# Side-chain replacements in a minibinder against a DUF3806 protein

The target was a DUF3806 domain-containing protein from Bacteroidota.

Target sequence: MNHQKTSTELLEIKSEMIDYALEVGNIFEFELDFSDESIKNVEKILSEIHQEYERTKNEEGLNGIAIQFGFYIMEVIERNHGKAWIERNHESFGENSFPFFWNGATLFPIGWCQKRIFDGSDDNVWIKYQILVLEKRTE

Starting binder sequence: MSAKELAELLIKQEEEGVDPRVFHKTAVAFYKKVKKLPGKENERLAREARRLIYQMPGSKDVTEIIKSIAKVAREFLESPGGRNS

Predicted starting complex, target first:
Amino acid sequence: MNHQKTSTELLEIKSEMIDYALEVGNIFEFELDFSDESIKNVEKILSEIHQEYERTKNEEGLNGIAIQFGFYIMEVIERNHGKAWIERNHESFGENSFPFFWNGATLFPIGWCQKRIFDGSDDNVWIKYQILVLEKRTE
Amino acid sequence: MSAKELAELLIKQEEEGVDPRVFHKTAVAFYKKVKKLPGKENERLAREARRLIYQMPGSKDVTEIIKSIAKVAREFLESPGGRNS
Repeated sequence: MNHQKTSTELLEIKSEMIDYALEVGNIFEFELDFSDESIKNVEKILSEIHQEYERTKNEEGLNGIAIQFGFYIMEVIERNHGKAWIERNHESFGENSFPFFWNGATLFPIGWCQKRIFDGSDDNVWIKYQILVLEKRTE
Repeated sequence: MSAKELAELLIKQEEEGVDPRVFHKTAVAFYKKVKKLPGKENERLAREARRLIYQMPGSKDVTEIIKSIAKVAREFLESPGGRNS
């Protein structure tokens, strides 16, 4: 199926966003080693960013952070839990939603990070990762 | 380098217009020193520096971010904690 492949353009975007996520992780001094356990560190980083958002109500740059960590999560899934692909747009969720197709499901890790940053701890990213990825792997 | 020396370097780098990657490294080092200093003012300055620094990756125009970080550095030097670091 020709549609089950990430375009070269999206692979370049993904790589660039991951590099930025790693730089942010360095600032917070949380290791991002592409292991499943590193998603706990993504949650810690986003928790601290949410606290700053609540204090300042300044959203500047935060959607970009959500995109960066969303692509990081996609890479963690792909390295540890099997091949996937990314498209730019989705019929229901719109342009630049970057649906991630893995294991017969469509996931939106950018959206997980957006909700964590803007809505808070009820949208815990490590919990979503456990439920939607770790508990759904076939082995 | 001390937090004071790093703050002075950030101000000089902003004025001279150095490569943003050089500025970023100095800013990270400054943040890491200030976050270890006691006091509510140092805590506020460290949080503000961190917020500005983590916006730099992926930004297409860092000029205003750099100016804002240099302002945090100036505030640090004008504070009692900055003069004793």

Every structure and effect on binding described here is a computed prediction, plausible perhaps, but never measured.

## p.Tyr54Asn + p.Gln55Asn

With p.Tyr54Asn + p.Gln55Asn, the modelled interface deteriorated sharply. In the binder's third helix, Tyr54 had rested against target Val24, Phe28 and Ile49, while Gln55 hydrogen-bonded to the backbone of target Glu60. The variant could not be placed reliably on the target. Removing an aromatic ring from a hydrophobic patch was a likely cause, although the shorter side chain at 55 may also have mattered.

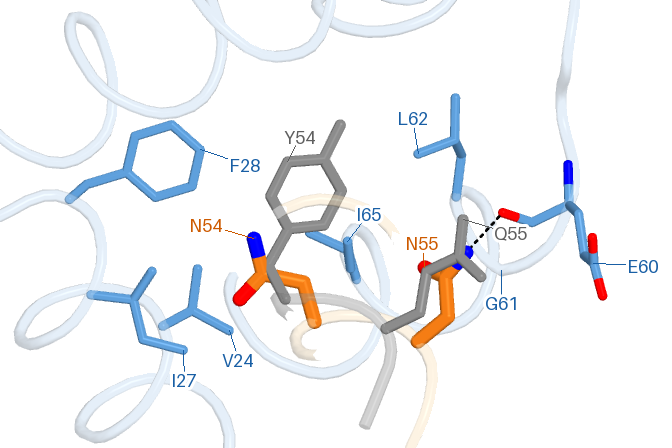
The p.Tyr54Asn + p.Gln55Asn site, with old side chains in gray, new ones in orange and target residues, including Val24, Phe28 and Glu60, in blue. The close-ups each come from a single predicted structure, whose polar contacts are dashed; the text follows the consensus of the predictions, so the two can differ.

## p.Arg50Lys + p.Tyr54Phe

The modelled interface deteriorated with p.Arg50Lys + p.Tyr54Phe, both in helix 3. Lysine preserved the arginine's packing against target Ile27 and Phe28 and its salt bridge to target Glu48. Phenylalanine stayed on target Phe28 and Ile49 but exchanged Val24 for Glu52 and Leu62. This variant alone could not assign the cost to either replacement.

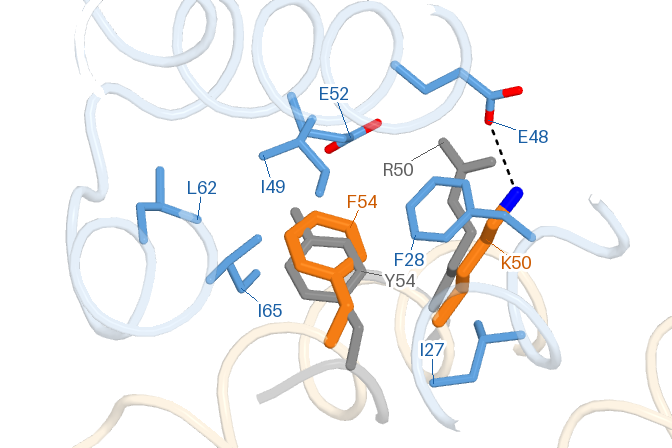
The p.Arg50Lys + p.Tyr54Phe replacements beside target Ile27, Phe28, Glu48 and Ile49.

## p.Arg50Leu

The single replacement p.Arg50Leu made the modelled interface deteriorate severely, leaving no trustworthy binding arrangement. Binder Arg50 had combined packing against target Ile27 and Phe28 with a positive charge for target Glu48. Leucine offered only hydrophobic surface, which suggested that the charge, the reach or both were needed.

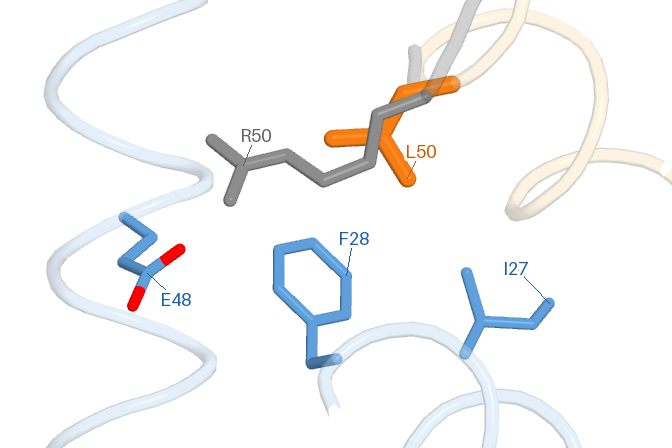
A view of p.Arg50Leu with target Ile27, Phe28 and Glu48.

## p.Arg51Gln

One position along helix 3, p.Arg51Gln caused the modelled interface to deteriorate. Arginine had lain against target Glu52, whereas glutamine only grazed Glu52, Thr56 and Asn58. Binder Arg50 picked up a salt bridge to Glu52, but this apparently did not make up for losing a long, positive side chain beside that acidic residue.

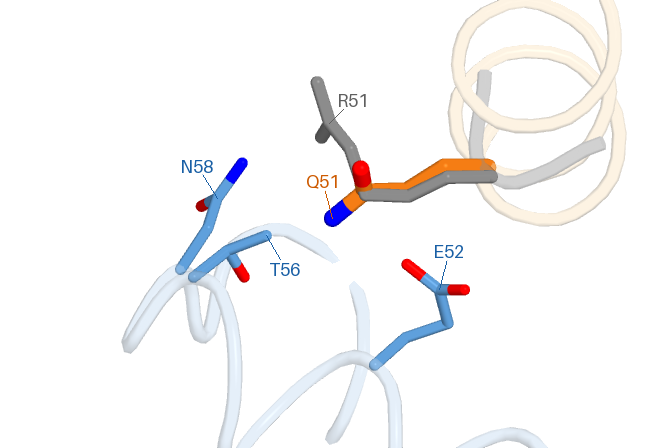
Target Glu52, Thr56 and Asn58 around p.Arg51Gln.

## p.Gly58Leu

The modelled interface deteriorated when p.Gly58Leu was introduced at the end of helix 3. Glycine had made only glancing contact with target Tyr20, and leucine settled against target Gly64. Binder Arg50 gained a salt bridge and Tyr54 a hydrogen bond to target Glu52, but Tyr54 left target Val24. The added bulk may have nudged the helix into a poorer fit.

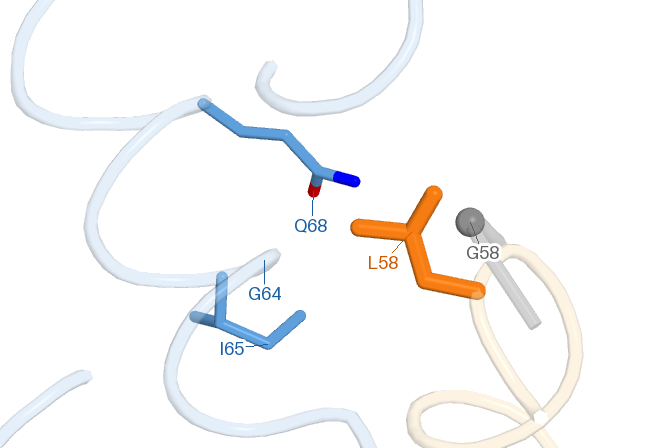
The p.Gly58Leu site near target Gly64, Ile65 and Gln68, with the old binder superimposed on the new pose.

## p.Tyr54Phe

On its own, p.Tyr54Phe brought a large deterioration in the modelled interface. Without its hydroxyl, the ring still met target Val24 and Phe28 but traded Ile49 for Ile27 and Ile65, and binder Arg51 came away from target Glu52. The hydroxyl may have helped position the ring. The earlier pairing with p.Arg50Lys had suffered less, suggesting that lysine softened the loss.

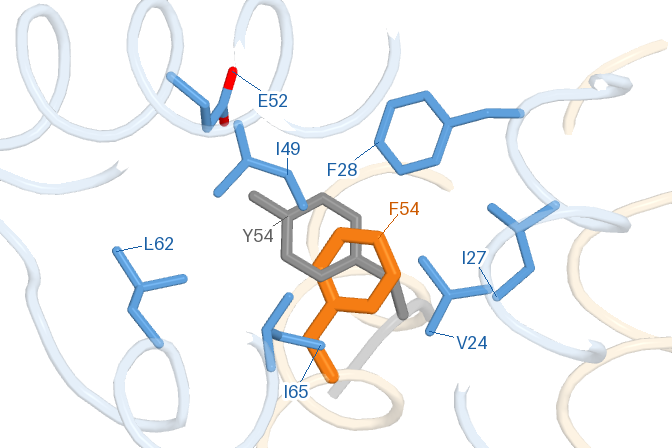
The p.Tyr54Phe replacement among target Val24, Ile27, Phe28, Ile49 and Ile65.

## p.Arg47Tyr + p.Arg51Met

Together, p.Arg47Tyr + p.Arg51Met left the modelled interface essentially unchanged. In helix 3, Tyr47 removed a positive charge near target Arg55 and hydrogen-bonded to target Asn58, while Met51 lost most of the arginine's contact with target Glu52.

The binder also shifted. Its Arg21, His24 and Lys25 reached target Asp19, Tyr20 and Glu23, respectively, but its Lys35 lost a salt bridge to target Glu29 and its Arg50 left target Ile27 and Phe28. Gains and losses seemed to cancel, and the pair was not kept.

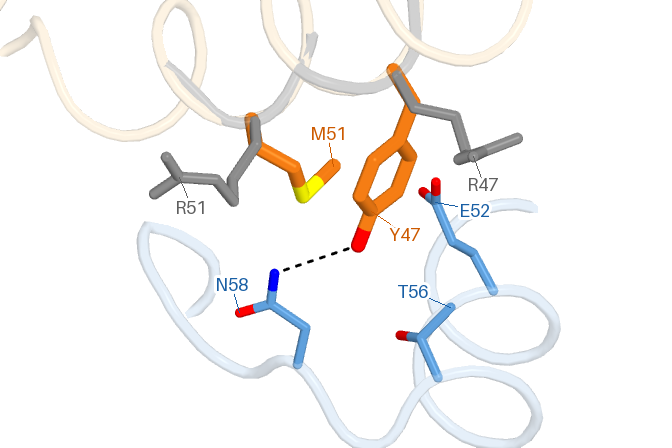
The p.Arg47Tyr + p.Arg51Met replacements with target Glu52, Thr56 and Asn58, the old binder overlaid on the new pose.

## p.Arg50Trp

Under p.Arg50Trp, the modelled interface deteriorated greatly, and no dependable complex emerged. Tryptophan could in principle cover target Ile27 and Phe28, but its rigid, neutral ring could not reproduce the salt bridge to target Glu48. As with leucine, hydrophobicity appeared insufficient.

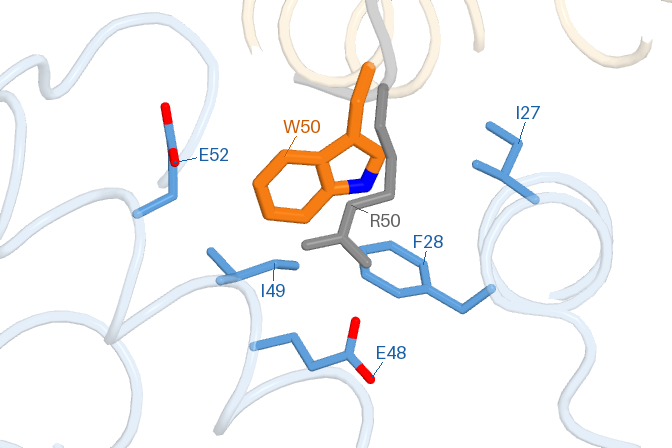
A close view of p.Arg50Trp with target Ile27, Phe28, Glu48 and Glu52.

## p.Glu48Ile + p.Arg50Phe

Combining p.Glu48Ile + p.Arg50Phe made the modelled interface deteriorate steeply. The binder's own Glu48, in helix 3, had sat near the similarly charged target Glu52, so isoleucine might have eased a repulsion. However, phenylalanine removed the charge that had paired with the target's Glu48. The binder's placement became too uncertain to interpret, and the separate effect of isoleucine remained unknown.

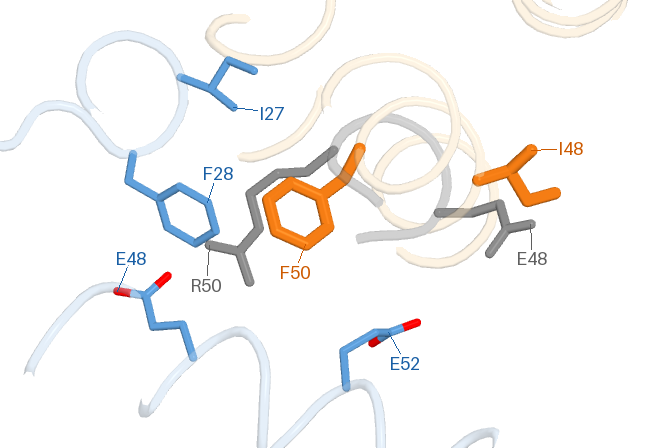
The binder's p.Glu48Ile + p.Arg50Phe replacements with target Ile27, Phe28, Glu48 and Glu52.

## p.Arg47Lys

The modelled interface improved with p.Arg47Lys. Arginine had held its charge close to target Arg55, whereas lysine made no lasting target contact. Elsewhere, binder Tyr31 gained a hydrogen bond to the backbone of target Ile27, and binder Arg50 added a salt bridge to target Glu52. Reduced repulsion could be only part of the explanation, since binder Arg51 left Glu52 and itself approached Arg55. This variant took over from the starting design as the parent sequence.

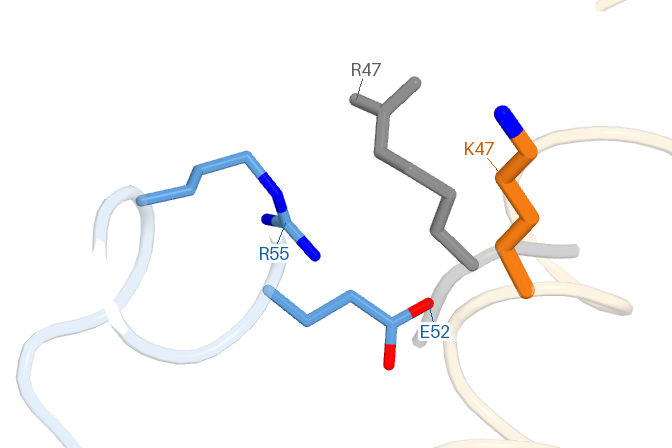
Target Glu52 and Arg55 alongside p.Arg47Lys.

## p.Arg21Asp + p.Ser59Ala

Adding p.Arg21Asp + p.Ser59Ala to the new parent sequence caused the modelled interface to deteriorate. Arg21 in helix 2 had brushed target Tyr20, and Ser59, in the loop after helix 3, had packed against and hydrogen-bonded to target Glu60. Neither new residue held a contact. Binder Val28 and Tyr31 also lost target Ile27, although the backbone of binder Pro57 gained a hydrogen bond to Tyr20. Either replacement could have contributed.

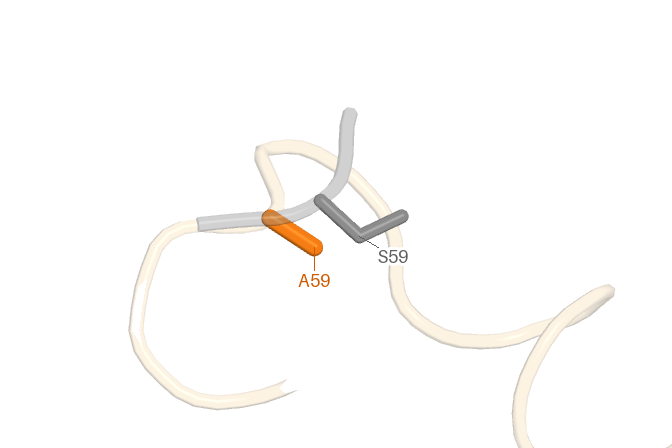
The p.Ser59Ala site, with the old binder superimposed on the new pose and no target residue near enough to draw.

## p.Arg21Gln

With p.Arg21Gln alone, the modelled interface deteriorated. The faint contact with target Tyr20 disappeared, as did binder Tyr31's hydrogen bond to target Ile27 and the packing of binder Gln55 and Ser59 against target Glu60. So light a direct contact hardly explained the result, but arginine's charge may have helped orient the binder on an acidic surface.

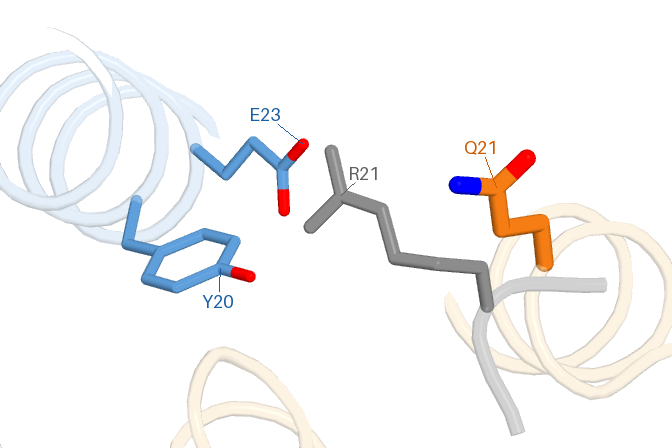
The p.Arg21Gln replacement near target Tyr20 and Glu23.

## p.Arg50Phe + p.Arg51Ala

The modelled interface deteriorated drastically with p.Arg50Phe + p.Arg51Ala, and the binder had no credible position on the target. In the parent sequence, Arg50 had bridged target Glu48 and Glu52, while Arg51 leaned on target Thr56. Any relief from separating binder Arg51's charge from target Arg55 was apparently outweighed. Once again, a variant lacking a positive residue at 50 fared very poorly.

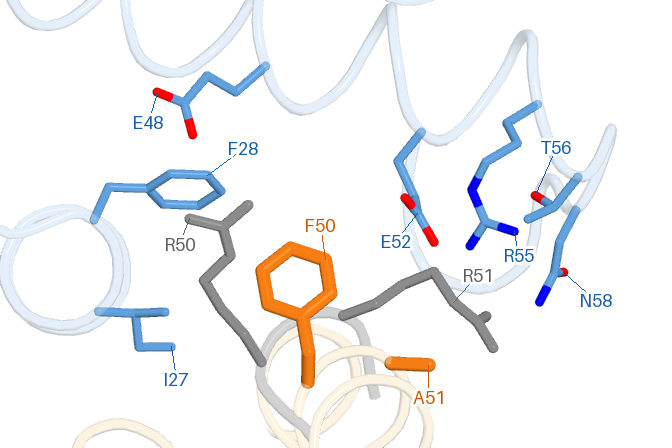
The p.Arg50Phe + p.Arg51Ala site with target Phe28, Glu48, Glu52, Arg55 and Thr56.

## p.Gly58Gln

The replacement p.Gly58Gln led the modelled interface to deteriorate. In this parent sequence, glycine had skimmed target Gly61, Gly64 and Gln68, and glutamine now pressed against Gly64. Since both a polar side chain and the earlier hydrophobic leucine did worse than glycine, limited space was a likelier explanation than polarity.

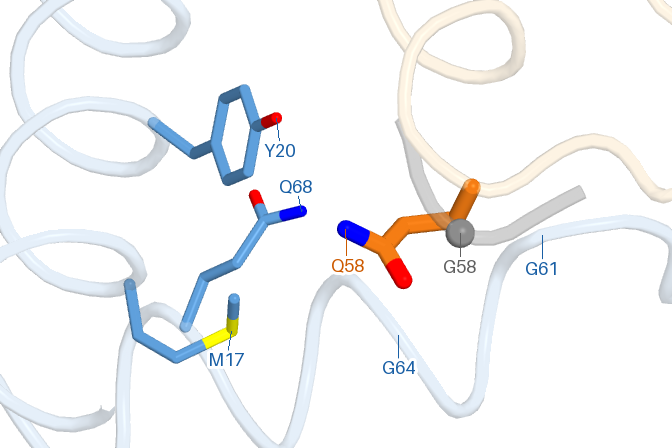
Target Tyr20, Gly61, Gly64 and Gln68 around p.Gly58Gln.

## p.Ser59Gly

After p.Ser59Gly, the modelled interface deteriorated. Glycine gave up serine's hydrogen bond and packing with target Glu60, retaining only marginal contact with Glu60 and Gly61. Binder Arg51 moved away from target Arg55, without rescuing the variant. Together with the earlier alanine-containing pair, this pointed to a useful role for the serine hydroxyl, though glycine may also have loosened the loop.

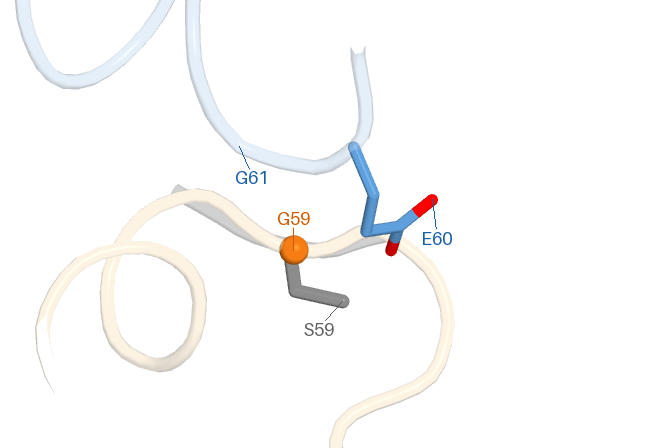
A view of p.Ser59Gly beside target Glu60 and Gly61.

## p.Val34Ala + p.Arg50Lys

The pair p.Val34Ala + p.Arg50Lys improved the modelled interface. Position 34, in helix 2, had no persistent target contact before or after. Lys50 retained the packing against target Ile27 and Phe28 and the salt bridge to target Glu48, while binder Lys47 took over the bridge to target Glu52, also coming near target Arg55.

Elsewhere in the binder, Val28 reached target Glu23, Arg51 withdrew from Arg55, and Tyr31 and Tyr54 lost hydrogen bonds to the target. Lysine evidently could fill the role at 50, but neither replacement could be credited alone. Both were carried into the parent sequence.

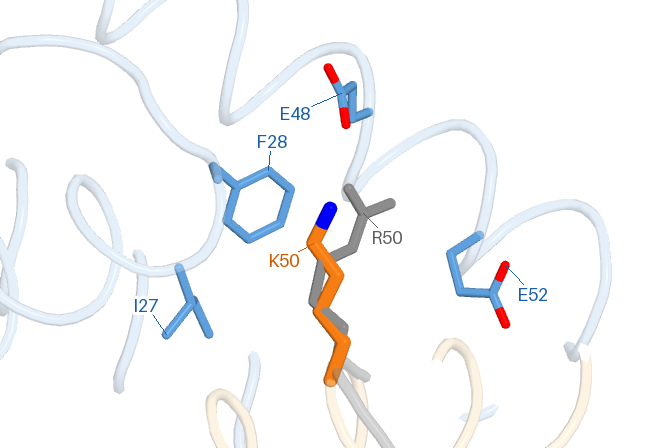
The p.Arg50Lys replacement with target Ile27, Phe28, Glu48 and Glu52.

## p.Ile53Thr

The modelled interface held roughly steady with p.Ile53Thr in helix 3. The smaller, more polar threonine kept little of isoleucine's contact with target Ile27, and binder Tyr54 lost target Leu62. Perhaps in compensation, binder Lys32 gained a hydrogen bond to the backbone of target Asn26 and a salt bridge to target Glu29. The parent sequence retained isoleucine.

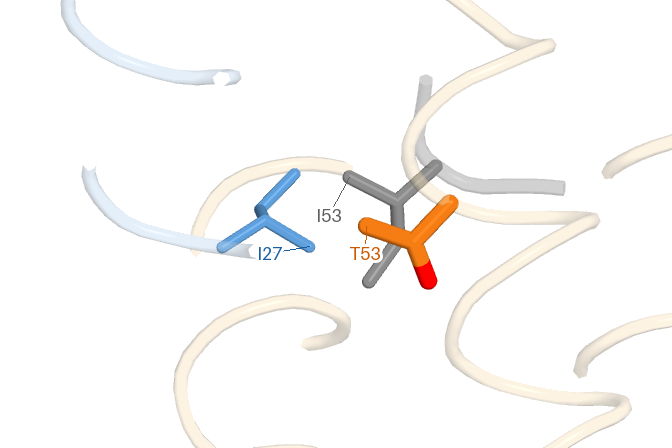
Target Ile27 next to p.Ile53Thr.

## p.Pro57Leu

With p.Pro57Leu, late in helix 3, the modelled interface improved. Proline had rested only on target Tyr20. Leucine spread across target Tyr20, Glu23 and Val24, and its backbone hydrogen-bonded to target Gln68. Binder Gln55 gained a hydrogen bond to target Asn58, Arg51 moved from target Glu52 toward Thr56 and Arg55, and binder Val28 and Tyr31 lost some packing. Leucine probably covered this largely hydrophobic patch more fully, and may also have suited the helix better. The replacement was kept.

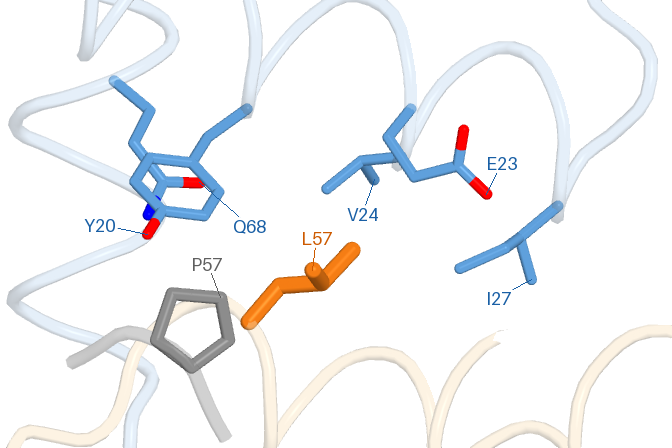
The p.Pro57Leu site with target Tyr20, Glu23, Val24 and Gln68.

## p.Val34Ala + p.Arg47Lys + p.Arg50Lys + p.Pro57Leu

The best design of the series carried p.Val34Ala + p.Arg47Lys + p.Arg50Lys + p.Pro57Leu. Its modelled interface was greatly improved over the start and was predicted with confidence.

Final binder sequence: MSAKELAELLIKQEEEGVDPRVFHKTAVAFYKKAKKLPGKENERLAKEAKRLIYQMLGSKDVTEIIKSIAKVAREFLESPGGRNS

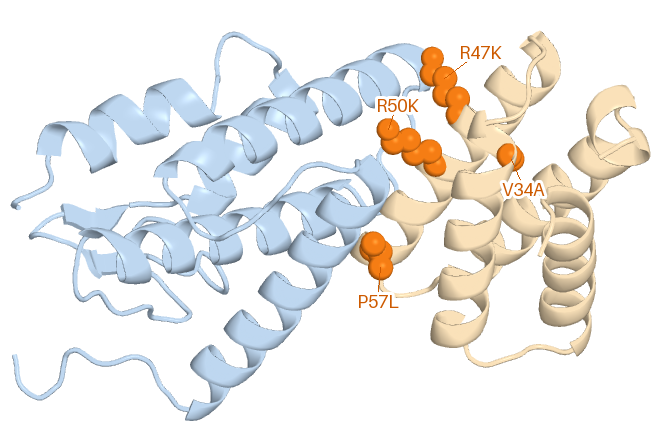
The whole final complex, with the target in pale blue, the binder in pale orange and side chains that differ from the start as orange spheres.

## What the predictions favored

Binder helix 3 carried most of the interface. At position 50, the predictions favored a long, positive side chain, lysine or arginine, able to lie across target Ile27 and Phe28 and reach target Glu48. They favored tyrosine at 54, which ended up against target Phe28, Ile49, Leu62 and Ile65, and leucine at 57, over target Tyr20, Glu23 and Val24.

Around that core, the preferred binder had lysine at 47, arginines at 21 and 51, and glycine at 58. Its Gln55 and Ser59 hydrogen-bonded to target Glu60, while Lys32 and Lys35 in helix 2 met target Asn26 and Glu29. Position 53 accepted either isoleucine or threonine.

The predictions argued most strongly against uncharged, hydrophobic residues at 50 and against giving up tyrosine at 54, even for phenylalanine. They also disfavored adding bulk at 58, removing the hydroxyl at 59, and exchanging the arginine at 21 or 51 for glutamine.